The target is a putative low-complexity protein. Its binding site runs across neighboring strands and their adjoining loops, mixing nonpolar side chains with charged and polar ones.

Target sequence: MPHTQILYSDEIFDSLVMSQQTLQGRQYEGCEFRKCSFIEVRLDGCKFIDCRFIECRLIAVKPPNSRFTGVKFINSQVVGMDWTLAEAIEELEFCGCKINYSNFKLLTIPGIRIEKCEAKEAAFIEADLSGGVFTGTDFENSRFFKTNLAGADFRGAKNYAISAYHNNLKGARFSLPEAMNLLYGMEVVID

The starting design is a helical minibinder of 93 residues: MSKEERKEEYLKELIEYLEKFLRQAEDDPEMRRRIKEVIEKLKSAKSIAEIVEALRKFIAENDEYLVNEMDPDDVDDFKEVGLVKGLKLAKEE

Co-folded model of the target and the binder:
Amino acid sequence: MPHTQILYSDEIFDSLVMSQQTLQGRQYEGCEFRKCSFIEVRLDGCKFIDCRFIECRLIAVKPPNSRFTGVKFINSQVVGMDWTLAEAIEELEFCGCKINYSNFKLLTIPGIRIEKCEAKEAAFIEADLSGGVFTGTDFENSRFFKTNLAGADFRGAKNYAISAYHNNLKGARFSLPEAMNLLYGMEVVID
Amino acid sequence: MSKEERKEEYLKELIEYLEKFLRQAEDDPEMRRRIKEVIEKLKSAKSIAEIVEALRKFIAENDEYLVNEMDPDDVDDFKEVGLVKGLKLAKEE
Repeated sequence: MPHTQILYSDEIFDSLVMSQQTLQGRQYEGCEFRKCSFIEVRLDGCKFIDCRFIECRLIAVKPPNSRFTGVKFINSQVVGMDWTLAEAIEELEFCGCKINYSNFKLLTIPGIRIEKCEAKEAAFIEADLSGGVFTGTDFENSRFFKTNLAGADFRGAKNYAISAYHNNLKGARFSLPEAMNLLYGMEVVID
Repeated sequence: MSKEERKEEYLKELIEYLEKFLRQAEDDPEMRRRIKEVIEKLKSAKSIAEIVEALRKFIAENDEYLVNEMDPDDVDDFKEVGLVKGLKLAKEE
């Protein structure tokens, strides 16, 4: 019988370098990717379950029809990734990462964690990120529009521009002085 | 910003990283030649899309050297600007 999917369990992938390639039908369970570099890689129909990416570089990676469950990125760069191509995303976490230019539009990922990250020009338009943890993250030029951020934690986050008119902020937590950014969206002057 | 102004700003940012690579490749004449050559190719490009394509080729041909010999933060920033920001800007042309 033809095999359209390859399963990897509890494996460590160290210093892999891939460019302009397609990984098709691969399933990774409990795997760890260390210091791997994926440049313009296509993850076509792949599954990542309880995987960790540590000190990795994912640059302009596209995940069409791929599933991510319990995936953690640690001290990594996940830049220009279009998460909207994924089939399913559950329990996604970023800690100490760059996720600049990443697209989360229309996704439902309650409880997403984006902690101590740089998230320059990321898109969160029409996403459900309720209960999300965004502590310590720099959201320079990132877009929040019609985003569900109910109960989200923004303490220590900075450079966000979130309008209460267009986003659900019920119960969301902010810290001073950065919370003054919520007032700047009201076109007031703060001296 | 006009299309030409966006191209020139993008080009200026890229050249800054390539000049950092020239300083870091002080003792490698062949790599310095390749870096200077790509700088001239980028300056002659007529669009952001042409710049991005030249960078893709440069990175594909030299990535092992960049990863092993250059400052990793500079390499990461260069790839982000060149490939991610550049592709976004090229779509807007």

All structures and outcomes here come from computer predictions, and none has been measured. Each trial makes one or more swaps in the parent, the best binder so far, and is judged against it.

## Trial 1

What does D76E do in helix 4? It is predicted to destabilize the complex greatly. The parent's D76 lies against target R57 and Q77, forming a salt bridge with the first and a hydrogen bond with the second. Glutamate keeps the charge, yet no reliable binding arrangement emerges, so its extra length may not fit.

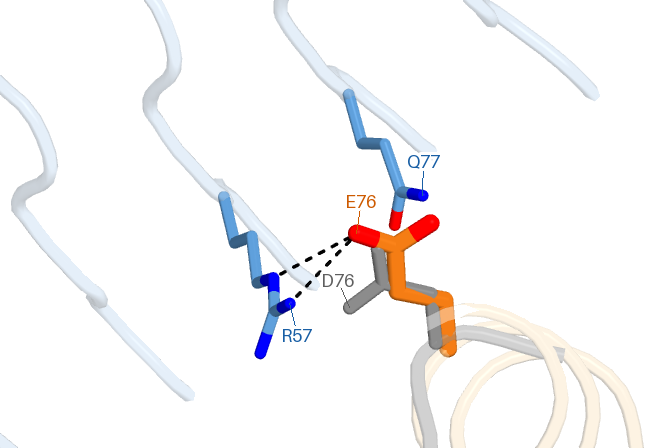
D76E beside target R57 and Q77, with the old side chain gray, the new one orange and the target's residues blue. Each close-up shows one of several predicted models, with close polar atoms joined by dashes; only those that persist from model to model count as bonds in the text.

## Trial 2

How does D63N+E80L fare? The pair is computed to be highly unfavorable. Binder D63, in helix 3, only grazes target V17 and I39. Binder E80, in helix 4, pairs with target K98, hydrogen-bonds to N100 and rests on Y101. The variant cannot be placed with confidence, plausibly because leucine makes neither polar bond, though the swaps are not separated.

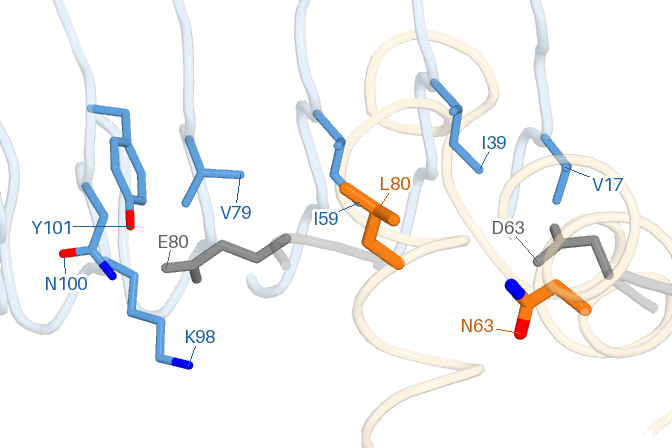
D63N+E80L laid onto the parent's pose, near target V17, I39, K98, N100 and Y101.

## Trial 3

What follows from L42A in helix 2? The swap is predicted to stabilize the complex and is carried forward. Neither leucine nor the smaller alanine makes lasting contact with the target, so the interface offers no explanation.

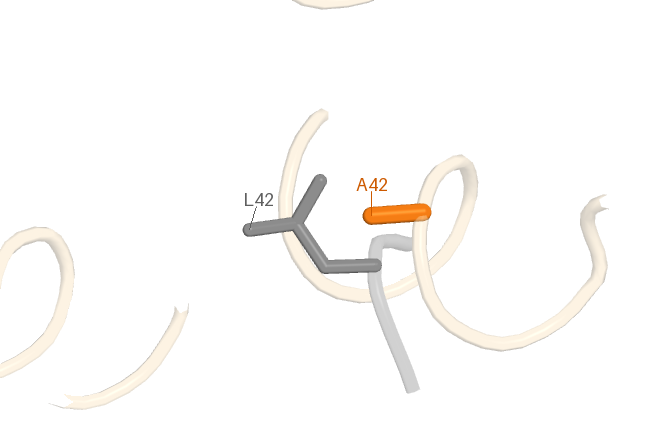
L42A, with no target residue close enough to show.

## Trial 4

How does D63N+D76S compare with the parent? It is computed to be unfavorable. Binder N63 gains a hydrogen bond to target S19. Binder S76 still bonds to target Q77 but gives up the salt bridge to R57, which binder D73 takes over. Binder E80 also shifts its packing from target N100 to V79. Neither swap can be blamed alone.

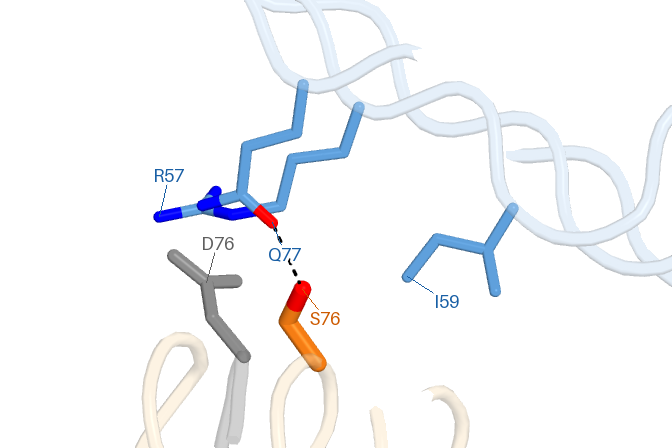
D76S with target R57, I59 and Q77.

## Trial 5

What happens with E80Y? A large destabilization is predicted, with no dependable pose. Tyrosine is bulky and neutral, so it cannot replace the salt bridge to target K98 and may crowd N100 and Y101. This single swap suggests that the glutamate is an anchor.

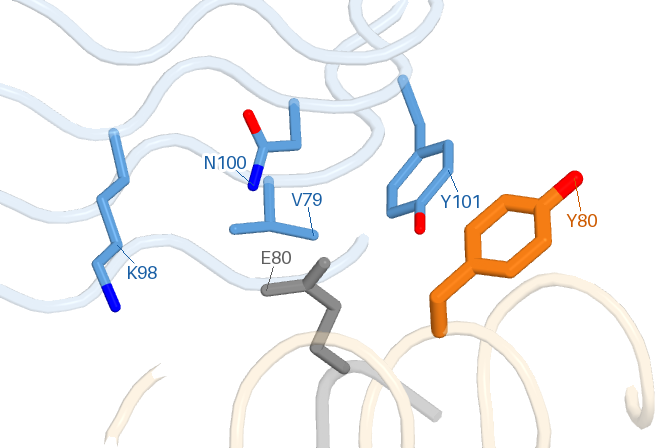
E80Y among target V79, K98, N100 and Y101.

## Trial 6

What is the effect of D76F+L87F, both in helix 4? It is computed to be very unfavorable, and the binding geometry becomes uncertain. One ring replaces the acid that paired with target R57, and the other replaces a leucine that just brushed target E40 and A60. Either might be too bulky.

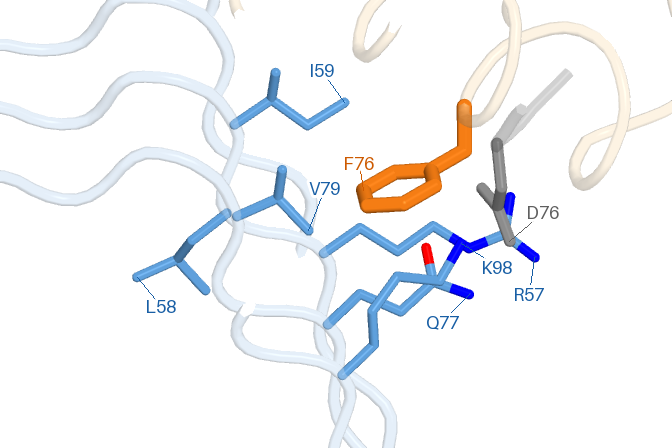
D76F near target R57, I59 and Q77.

## Trial 7

Where does P72L+D76S, in helix 4, lead? The pair is predicted to stabilize the complex and becomes the parent. Binder L72 lies against target R57, which proline hardly reached, while S76 leaves R57 and Q77 for target I59. The pose shifts: binder D63 hydrogen-bonds to target S19 and meets Q20, but nears the like charge of E40, and binder R56 loses its bridge to E40. The added packing may help, although neither swap is tested alone.

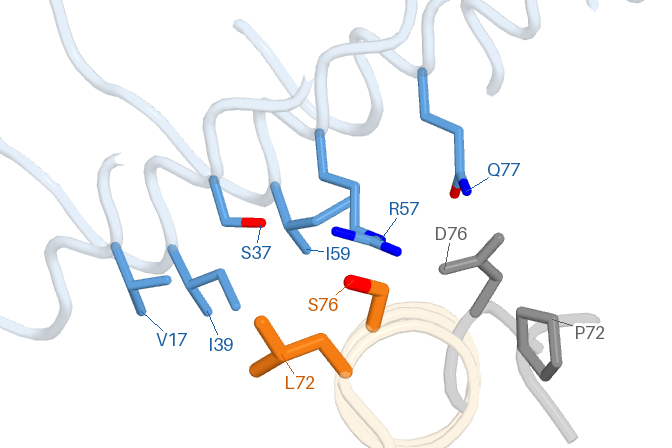
P72L+D76S with target R57, I59 and Q77.

## Trial 8

What comes of L72R+E80Y+K88R in helix 4? The computed result is strongly unfavorable, without a trustworthy pose. Binder R72 puts a positive charge where leucine touched target R57, while R88 keeps the charge that paired with target E121. Losing the bridge from E80 to target K98 may be explanation enough, given trial 5.

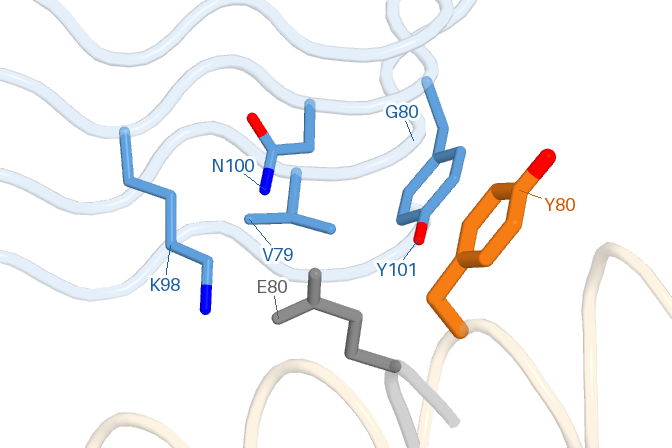
E80Y beside target K98, N100 and Y101.

## Trial 9

How does V84T, in helix 4, perform? It is predicted to destabilize the complex severely. Threonine keeps valine's contacts with target G80 and Y101 and adds A60 and V79, while binder V67 loses target S19. The two side chains are similar in shape, so the likely cost is burying a hydroxyl in a largely nonpolar spot.

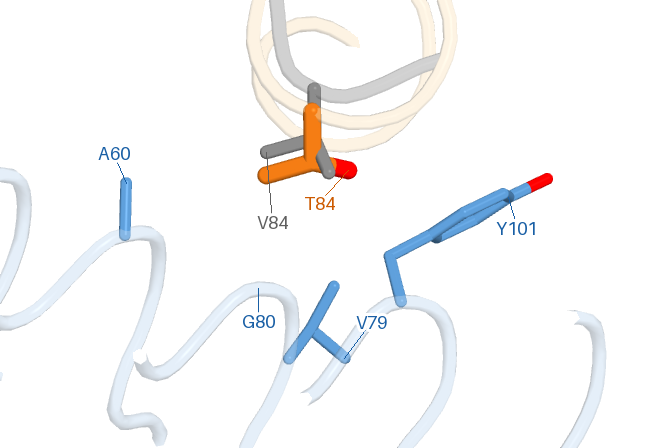
V84T against target A60, V79, G80 and Y101.

## Trial 10

What does D77S+E80D+K85E do to helix 4's hold? The combination is computed to be highly unfavorable, and no pose is convincing. Both acids that paired with target K98 change, one losing its charge and the other its reach. The lysine that rested on target Y101 also turns negative. A weaker grip on K98 is one possible cause.

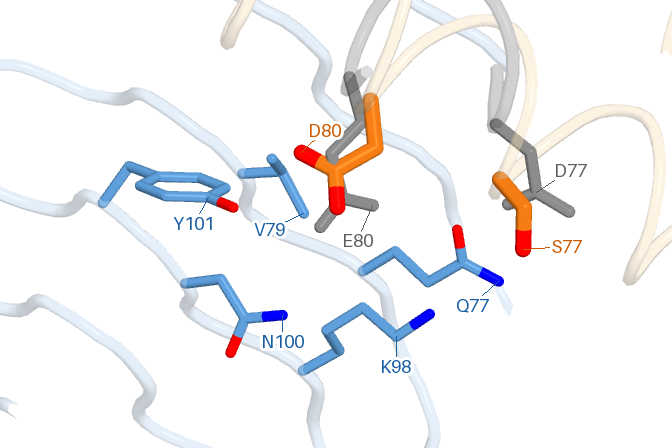
D77S+E80D around target K98, N100 and Y101.

## Trial 11

Does D28S matter? Predicted stability is essentially unchanged, so the parent stays. This binder loop position has no persistent contact with the target as either residue.

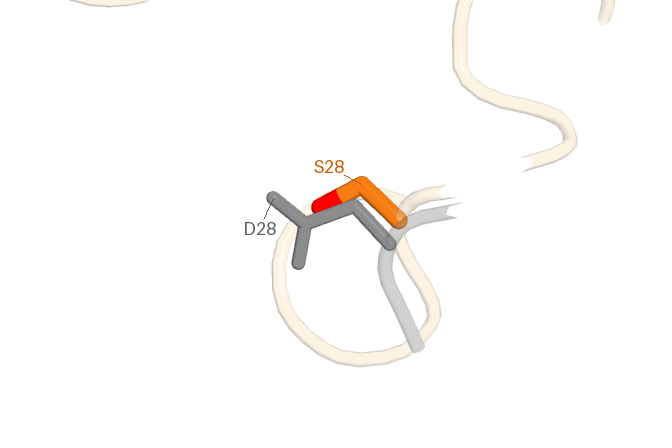
D28S, with no target residue within drawing range.

## Trial 12

What about D73E in helix 4? The swap is computed to be unfavorable. The parent's aspartate forms a salt bridge with target R57, whereas glutamate scarcely meets it. As in trial 1, a longer acid seems to sit poorly beside this arginine.

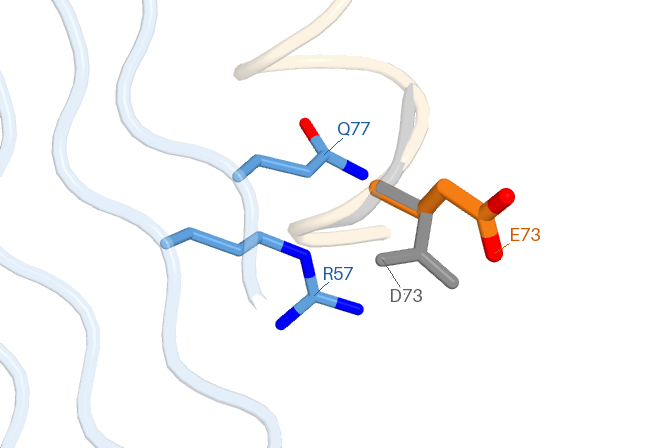
D73E near target R57 and Q77.

## Trial 13

How does K79R+K88S, in helix 4, turn out? It is predicted to stabilize the complex, and both swaps are kept. Like the lysine, binder R79 touches target I39 and bridges to E40. Binder S88 lets go of target Y101 and E121, so that salt bridge appears dispensable. Binder V67 loses target S19, and D63 no longer sits near target E40, which may ease repulsion. The credit cannot be divided.

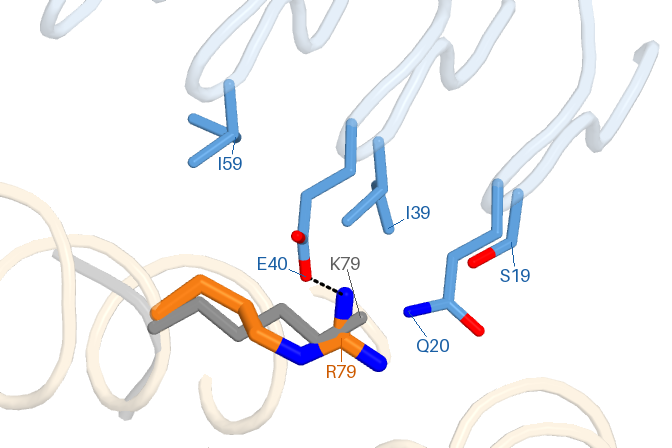
K79R with target I39, E40 and I59.

## Trial 14

What does S76D do in this parent? The model predicts a large destabilization. Aspartate leaves target I59 and recovers its bonds to R57 and Q77. The pose shifts, and binder R56 bonds to target Q20 and E40, but the bridges from binder D73 to R57 and binder R79 to E40 are lost. The binder's charges may be competing for the same partners.

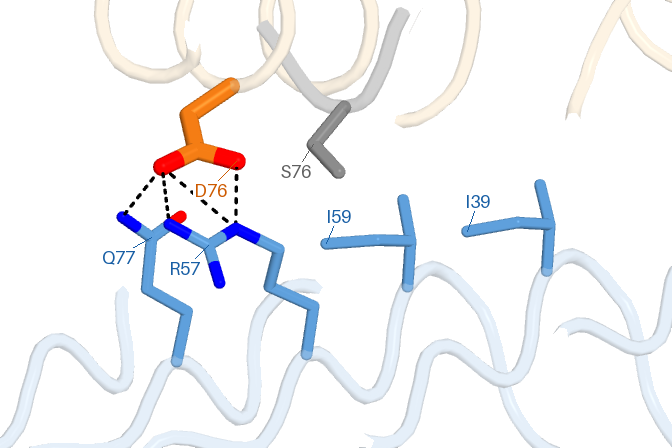
S76D beside target R57, I59 and Q77.

## Trial 15

What results from R33E+S76D? This too is computed to be very unfavorable. Binder position 33, in helix 2, has no stable target contact with either charge. The gains and losses repeat those of trial 14, pointing to S76D as the cause.

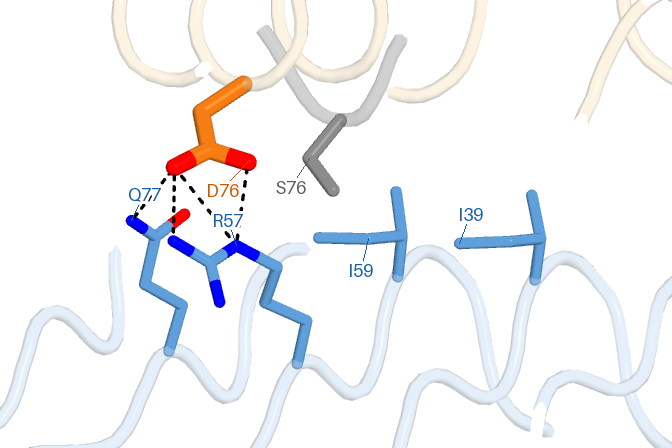
S76D with target I39, R57, I59 and Q77.

## Trial 16

How does L22A+S76D+R79L fare? The trio is predicted to stabilize the complex and becomes the parent. Binder position 22, in helix 1, stays clear of the target. The pose shifts, with binder D76 pairing with target R57 as L72 and D73 release it, and binder R56 engaging target Q20 and E40. Binder L79 trades the bridge to E40 for packing across target I39 and I59. Leucine may suit this pose better than an arginine deprived of its partner, though L22A could contribute.

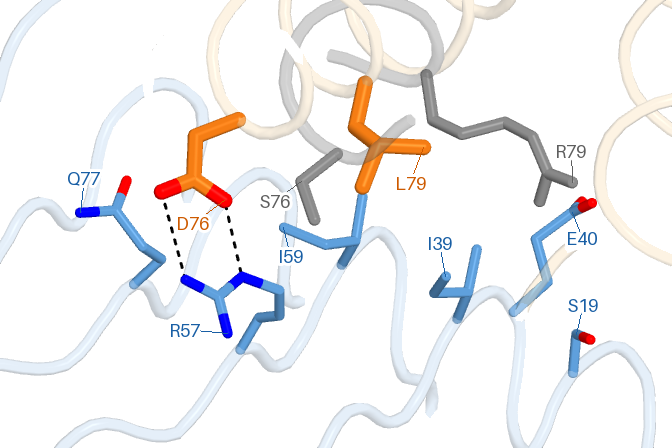
S76D+R79L against target I39, E40, R57 and I59.

## Trial 17

What changes with S44E+D63A? The computed outcome is about even, and the parent is retained. Binder position 44, in helix 2, has no lasting target contact before or after. Binder A63 loses the hydrogen bond to target S19 and only skims V17, S19 and I39, suggesting that this bond is not essential.

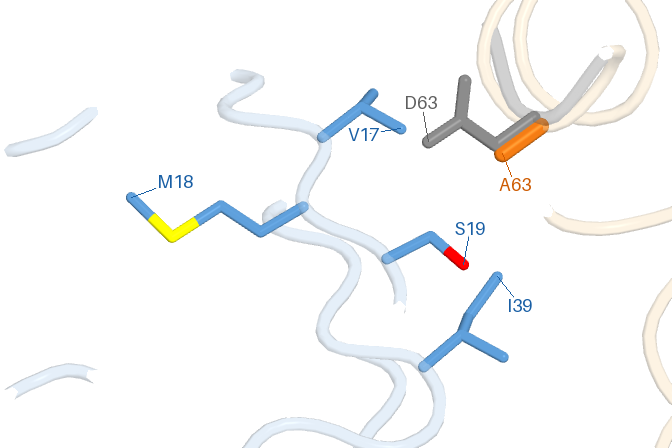
D63A near target V17, S19 and I39.

## Trial 18

What does E80D+V84I bring? The pair is predicted to destabilize the complex. Binder D80 keeps its bonds to target K98 and N100, but loses packing on V79, N100 and Y101 and lies near the like charge of E118. Binder I84 adds target I59 and A60 to valine's contacts. The shorter acid may be responsible, but crowding by isoleucine cannot be excluded.

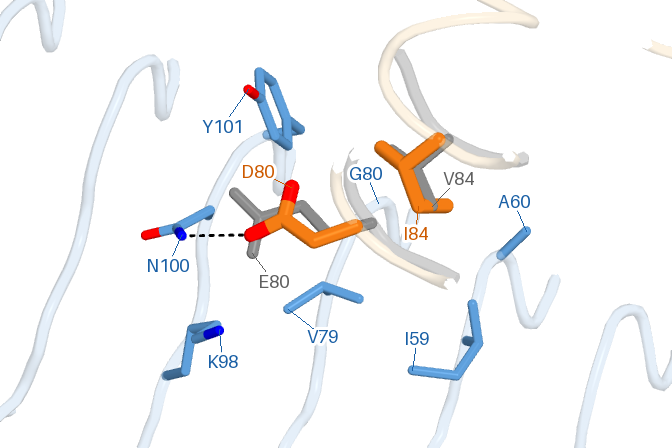
E80D+V84I among target I59, A60, V79, K98, N100 and Y101.

## The best design

The design from trial 16 is the best overall, with a confidently modelled interface and a large predicted gain over the start. Its net changes are L22A+L42A+P72L+K79L+K88S, with position 76 back at aspartate.

Final sequence: MSKEERKEEYLKELIEYLEKFARQAEDDPEMRRRIKEVIEKAKSAKSIAEIVEALRKFIAENDEYLVNEMDLDDVDDFLEVGLVKGLSLAKEE

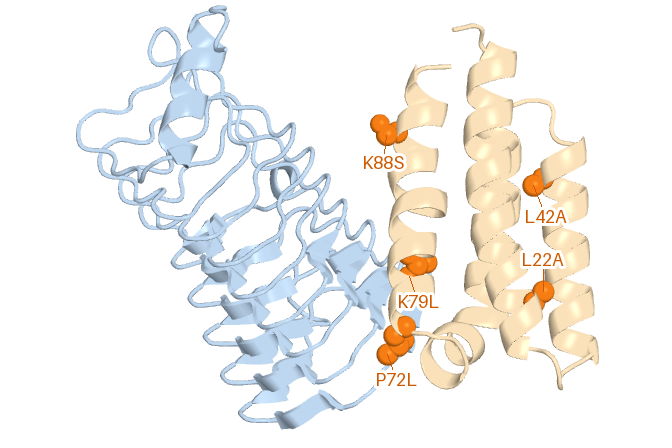
The final complex, with the target pale blue, the binder pale orange and side chains that differ from the start as orange spheres.

## What the target wants

The predictions favor a binder whose helix 4 combines well-placed acids with compact nonpolar side chains. Glutamate at binder position 80 reaches target K98, N100 and Y101, with binder D77 also pairing with K98. Valine at 84 covers target V79, G80 and Y101, and leucine at 79 covers target I39 and I59. Target R57 is best met by a short acid: binder D76 in the final design, where position 79 is leucine, or D73 in the arrangement with L72 and S76.

From helix 3, binder R56 holds target Q20 and E40, while binder I59, D63, E64 and V67 lie along target I39, S19 and V17. The polar bonds from binder positions 63 and 88 appear optional.

The predictions argue against replacing E80, putting a hydroxyl at 84, lengthening the acids at 73 or 76, and combining D76 with R79. Extra contacts alone do not guarantee a better predicted complex, and a swap's value can depend on the residues around it.